User: The target is an endolysin with this sequence: MEVSQKGQQALEVMEGFSAKAYLDVAGVPTIGFGDTSVRARKVKMGDTTTLEAAKAELALDLHDFKSGVEKYLAKAVKGTTQNQFDALVIFAYNVGLTNFASSSVLRNHLAGDFEAAAKSFALWNKITVKGKKVVSKGLVNRRAKEIEIYLHSNYGV

The starting design is a 69-residue minibinder: DDVEEFRRRMREADARGDLDEALEAFRERLRRLGDGDPVARRAAGADSLEVFARFLRRHFPRLHQRLFQ

The two are predicted to dock like this:
């Protein structure tokens, strides 16, 4: 299964776009939808891209990344719809494959409890700071968008 | 310079799994970049923890994993 065009568009909005190379916080040249390397070459200051080219690069990244999600889904007792797959990939892209693999999002999805899976996304709205979990408004908003895709096929694009 | 010191602090924090040091280094770096820098402005006007999380996802996957635990 591949991430749908709408699924990719939703992720594009979440990640943001730059047509010109810029230095990130660590002084690393970055372009497009957050790429530091394009076609196995490091991004350099002065590089430019188009939205079309950056979308093509993100599509390749998602094609490679989605395999790390898909490998768990064969056990889904009620299968996985396209919108569910898109939401799970977008979620895993943000929290990482290790966190996804251990999540109640994945567990509830595999068990076919789609309402519980959807609620479980919202558990991932915090980050650890000084040993305490702190709510991030950006993560609250991102999880809500992922839930809308997962339950209702509402990509907001 | 400021970026090399930041990179060093991030590498050392990553080696120890020290999220608190990583966040402190990140905030200090943003402060030294100043209000005129587009990266610092975006972080100051947005959820800085989401900006930090995206930075860790790209560069320090072990710290990124810990961020959500």
């Amino acid at each position: 299964m591949e991430v749908s065009q709408k699924g990719q568009q939703a992720l594009e909005v979440m990640e943001g776009f730059s047509a010109k190379a810029y230095l990130d916080v660590a002084g690393v040249p970055t372009i497009g939808f957050g790429d530091t390397s394009v076609r196995a070459r490091k991004v350099k200051m002065g590089d430019t891209t188009t939205l079309e080219a950056a979308k093509a690069e993100l599509a390749l990244d998602l094609h490679d990344f989605k395999s790390g999600v898909e490998k768990y889904l064969a056990k889904a007792v009620k299968g996985t719809t396209q919108n569910q797959f898109d939401a799970l990939v977008i979620f895993a892209y943000n929290v990482g494959l290790t966190n996804f693999a251990s999540s109640s999002v994945l567990r509830n999805h595999l068990a076919g409890d789609f309402e519980a899976a959807a609620k479980s996304f919202a558990l991932w709205n915090k980050i650890t700071v000084k040993g305490k979990k702190v709510v991030s408004k950006g993560l609250v908003n991102r999880r809500a968008k992922e839930i809308e895709i997962y339950l209702h096929s509402n990509y907001g694009v | 310079d400021d970026v090399e010191e930041f990179r060093r602090r991030m590498r050392e924090a990553d080696a120890r799994g020290d999220l608190d040091e990583a966040l402190e280094a990140f905030r200090e770096r943003l402060r030294r970049l100043g209000d005129g820098d587009p990266v610092a402005r975006r972080a100051a006007g947005a959820d800085s923890l989401e900006v930090f999380a995206r930075f860790l996802r790209r560069h320090f996957p072990r710290l990124h994993q810990r961020l959500f635990q």

Where does it sit?

Model: Binder helices 1 to 3 gather around target V25 and A26, and helix 2 also reaches V129 and K130. Helix 4 runs past target E15, Y93 and G138, while the binder's tail meets V95, W124 and I127. The structures and outcomes are computed rather than measured, so every verdict on binding is a prediction from a modelled interface.

User: Would a binder variant with L19→M, F55→R and L67→E be preferred over the starting design?

Model: No, the start is predicted to bind far better. F55 rests against target A26, and L67 against target I127. Putting charges on these nonpolar contacts may be costly, but the variant has no reliable pose, and no single mutation can be blamed.

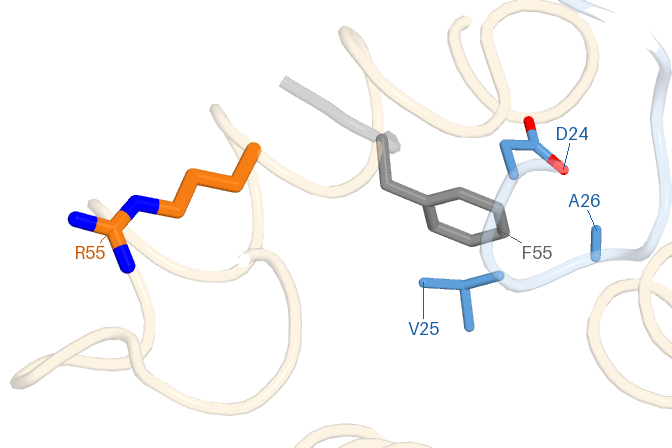
F55→R near target D24, V25 and A26, overlaid on the earlier pose, with the old side chain gray, the new one orange and target residues blue. The close-ups each come from a single predicted structure, whose polar contacts are dashed; the text goes by what most predictions agree on, which may be fewer bonds.

User: I only have budget for variants that improve binding. Does D20→R qualify?

Model: It doesn't; predicted binding drops sharply. D20, in helix 2, lies against target K130 and hydrogen-bonds to its backbone. With arginine, no dependable pose emerges, perhaps because a long, positive side chain suits that lysine poorly.

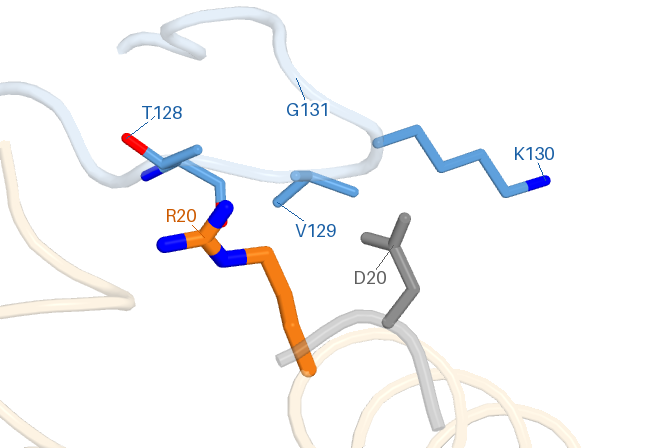
D20→R, overlaid on the earlier pose, beside target T128 to G131.

User: Does V39→P compromise recognition of the target?

Model: No, predicted recognition improves, and this becomes the current lead. In helix 3, valine sits against target V25, whereas proline only grazes target L23. The contacts don't explain the gain.

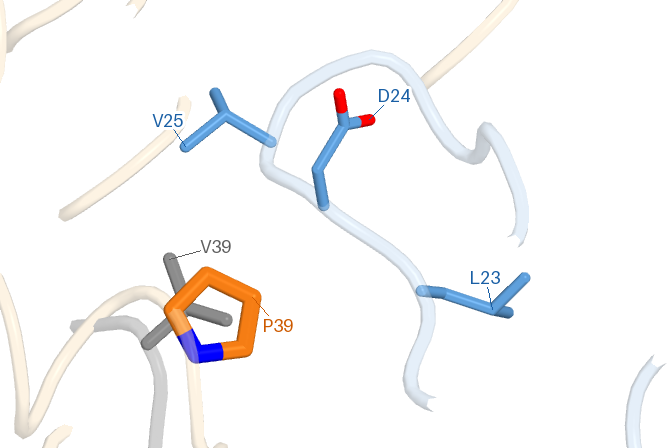
V39→P beside target L23, D24 and V25.

User: Rate L19→F, L30→Y, E50→N and R58→Q as a combined modification.

Model: Most likely very harmful. Q58 gains a hydrogen bond to the backbone of target G34, but N50 loses the glutamate's salt bridge with target R142 and its packing on G138. Binder L67 also loses its backbone bond to target T128. Both new aromatic rings make only glancing contact, and the individual effects can't be separated.

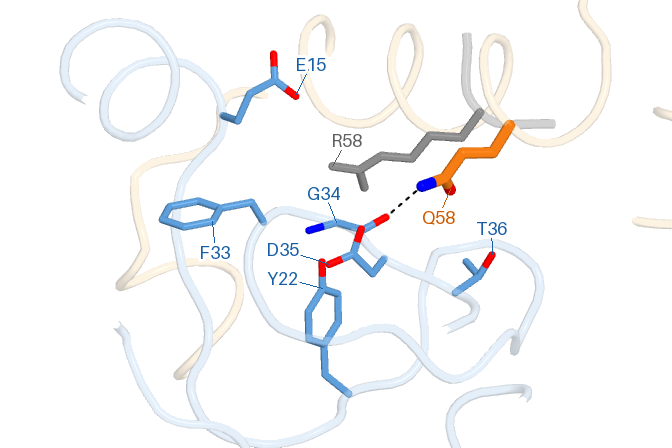
R58→Q near target E15, Y22 and F33 to T36.

User: Do V3→A, L19→W, L30→K and E50→W strengthen the binder's hold?

Model: No, predicted binding gets much weaker. W19 hydrogen-bonds to the backbone of target T128, and W50 covers target G138, L139 and R142. However, the salt bridge to R142 goes, and A3 has less contact with target A26 than valine does. New contacts from bulky side chains don't guarantee a better design.

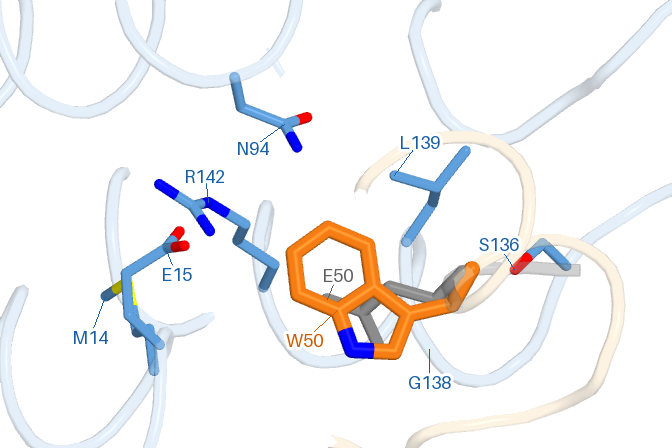
E50→W among target residues including G138, L139 and R142.

User: Could P38→I, A46→E, A53→V and R66→T weaken the interaction?

Model: Unlikely; they are predicted to strengthen it, and all four join the current lead. V53, in helix 4, just reaches target N94, I127 and L139, where alanine makes no lasting contact. The other new side chains have no persistent partner. Nearby, binder L49 settles against target S136, and binder D47 bonds to the backbone of target K137. A snugger fit here is plausible, but the credit belongs to the set.

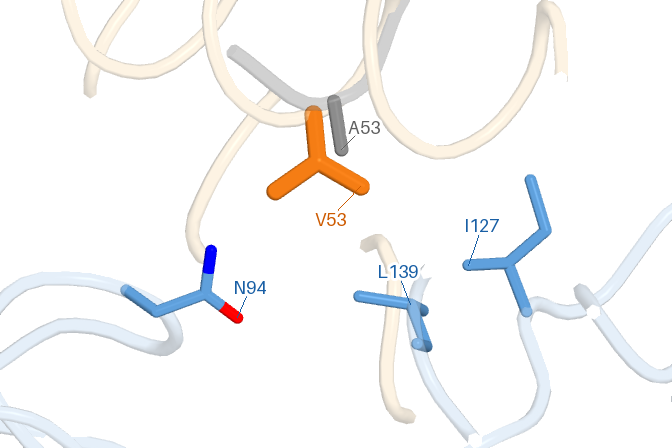
A53→V facing target N94, I127 and L139.

User: Would L49→M be preferred over the current lead?

Model: No, the current lead is predicted to bind better. Both side chains lie against target I127 and S136, though binder P39 loses contact with target Y22. The local contacts offer no clear explanation.

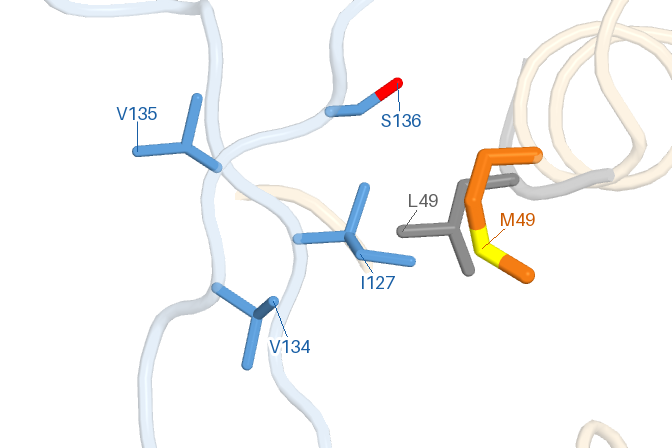
L49→M beside target I127, V134, V135 and S136.

User: Does the set D20→P, A43→P, F55→M and R57→K earn a place in my budget?

Model: It doesn't; predicted binding falls steeply. No trustworthy pose remains, so the cause is uncertain. The prolines may distort helices 2 and 3. The set also alters D20's contact with target K130, F55's with target V25 and A26, and R57's salt bridge and hydrogen bond with target E15 and Y93.

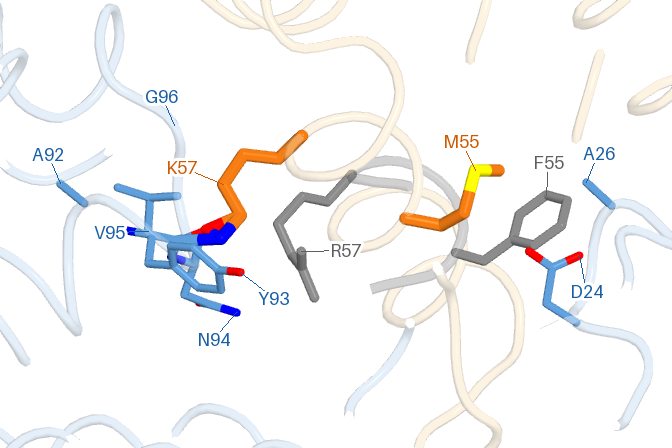
R57→K and F55→M with target D24, A26 and A92 to G96.

User: Do D37→S, P39→V, E50→M and V53→A compromise recognition?

Model: No, predicted recognition is about the same, so the current lead stays. V39 trades target Y22 for V25, and M50 adds contact with target L139, while S37 and A53 lose light contacts. Gains and losses may cancel.

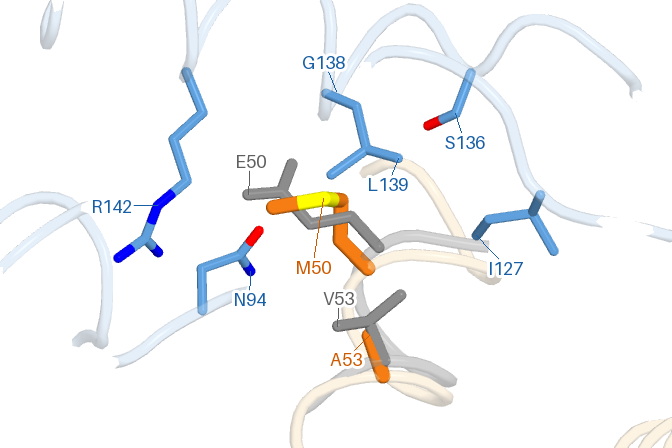
E50→M and V53→A near target residues including I127, G138 and L139.

User: How would you rate R7→Q?

Model: Neutral, most likely, and it isn't kept. In helix 1, arginine hydrogen-bonds to the backbone of target A26 and G27. Glutamine retains the A26 bond, suggesting that an uncharged donor is enough.

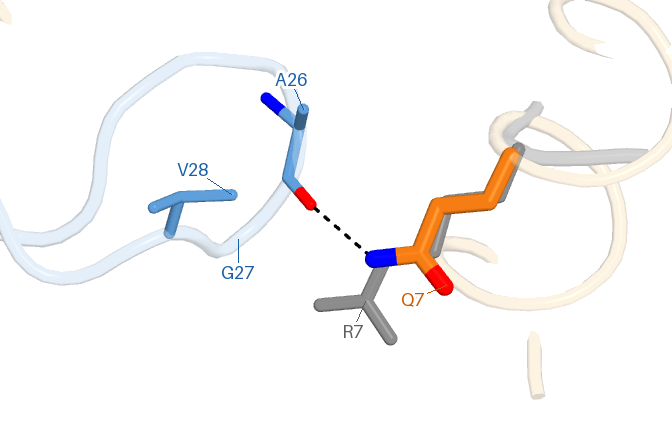
R7→Q beside target A26, G27 and V28.

User: Do F6→I, L19→Y, P39→A and R58→M tighten the hold?

Model: No, predicted binding is far weaker. The mutations replace side chains that meet the target at V25 and A26 (F6), Y22 (P39) and G34 (R58), and the variant finds no convincing pose. Every variant so far that changes binder L19 fares badly, though none changes it alone.

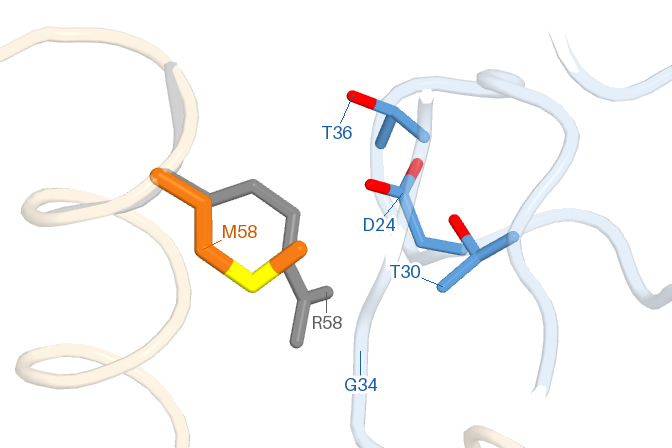
R58→M near target D24, T30, G34 and T36.

User: Could D20→S, F26→I, E50→A and L67→Y weaken the interaction?

Model: Unlikely; it is predicted to stay similar, and the current lead stands. S20 lets go of target K130, I26 lets go of target V25, and A50 contacts the target only lightly. Y67 keeps target I127 but loses the backbone bond to T128. The pose shifts, bringing binder L19, L30 and L49 against target T128, V25 and L139, respectively, which may compensate. Aspartate at 20 therefore seems dispensable in this setting.

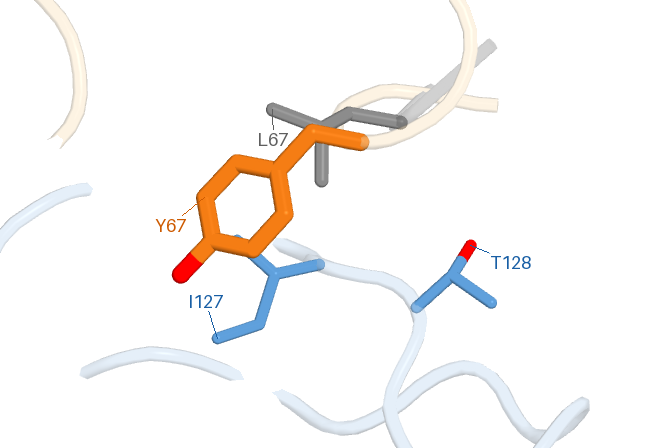
L67→Y beside target I127 and T128.

User: Would a variant with R7→E, P39→E, E46→D and D47→N be preferred?

Model: No, the predictions favor the current lead. E39 spreads over target Y22, D24 and V25, and D46 reaches target K137. But E7 loses the backbone bonds to target A26 and G27, and N47 loses the aspartate's hydrogen bonds to target S136, K137 and G138. Those losses probably outweigh the added packing.

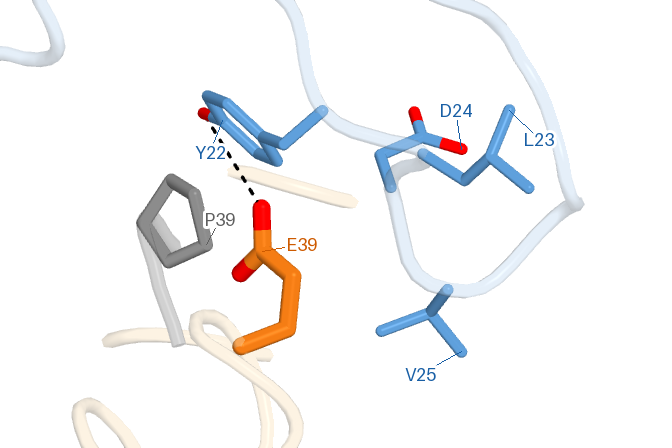
P39→E near target Y22 to V25, with the old binder overlaid on the new pose.

User: Does E46→Q qualify for my budget?

Model: It doesn't; predicted binding is flat. Neither side chain keeps contact with the target from this spot in helix 3, so the charge seems to matter little.

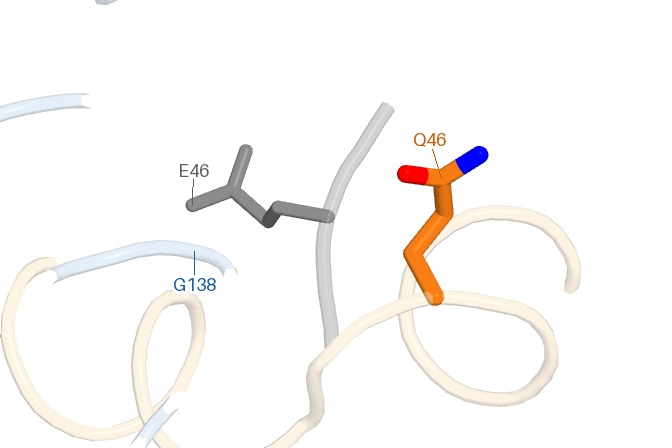
E46→Q near target G138.

User: Does E50→A alone compromise recognition?

Model: No, predicted recognition improves, making this the current lead. Alanine keeps the contact with target G138 and adds L139, which binder V53 now also presses against. A small nonpolar side chain may let helix 4 settle closer, although the same mutation brings no net gain in the earlier combination.

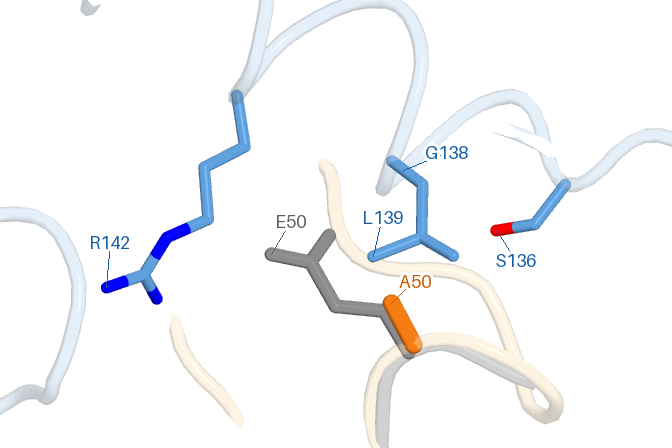
E50→A facing target S136, G138, L139 and R142.

User: Rate G45→E, L49→E and Q65→E together.

Model: Beneficial, most likely, so all three are carried forward. E45 has no lasting partner, and E49 keeps target I127 but leaves S136. Like the glutamine, E65 rests on target T98 and bonds to N99 through its backbone. Binder I38 and P39 gain packing on target Y22, while A50 loses target L139. Extra negative charge may suit the target's lysine-rich stretch around K133 and K137, but the mutated residues show no new salt bridge, and none is tested alone.

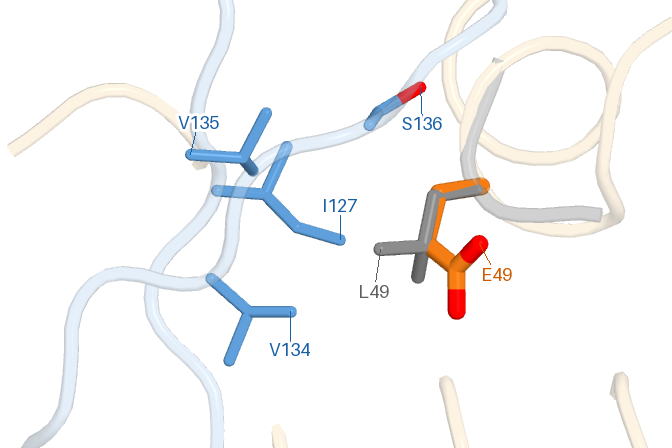
L49→E beside target I127, V134, V135 and S136.

User: Which design comes out best overall?

Model: That last variant, which is predicted to bind far better than the start, with a confidently modelled interface. It carries P38→I, V39→P, G45→E, A46→E, L49→E, A50 in place of E50, A53→V, Q65→E and R66→T.

Its sequence is: DDVEEFRRRMREADARGDLDEALEAFRERLRRLGDGDIPARRAAEEDSEAVFVRFLRRHFPRLHETLFQ

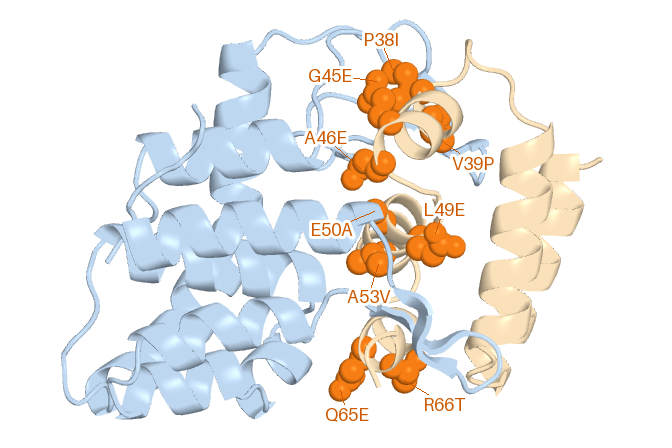
The final complex, with the target pale blue, the binder pale orange and side chains that differ from the start as orange spheres.

User: What does this target want from a binder?

Model: The predictions favor nonpolar cover for target V25 and A26, supplied by binder F6, F26 and F55, with proline at 39 beside target Y22. They favor alanine at 50 against target G138, with V53 nearby on L139. In the tail, binder L67 covers target I127, and F68 covers target V95 and W124.

The best design also keeps its polar anchors: a hydrogen-bond donor at 7 for target A26, D20 at target K130, D47 at target S136 to G138, and R57 at target E15 and Y93.

The predictions argue against arginine at 20 and methionine at 49. On weaker evidence from combined mutations, they also discourage replacing L19, L30, F55 or D47, putting proline at 20 or 43, and placing tryptophan or asparagine at 50.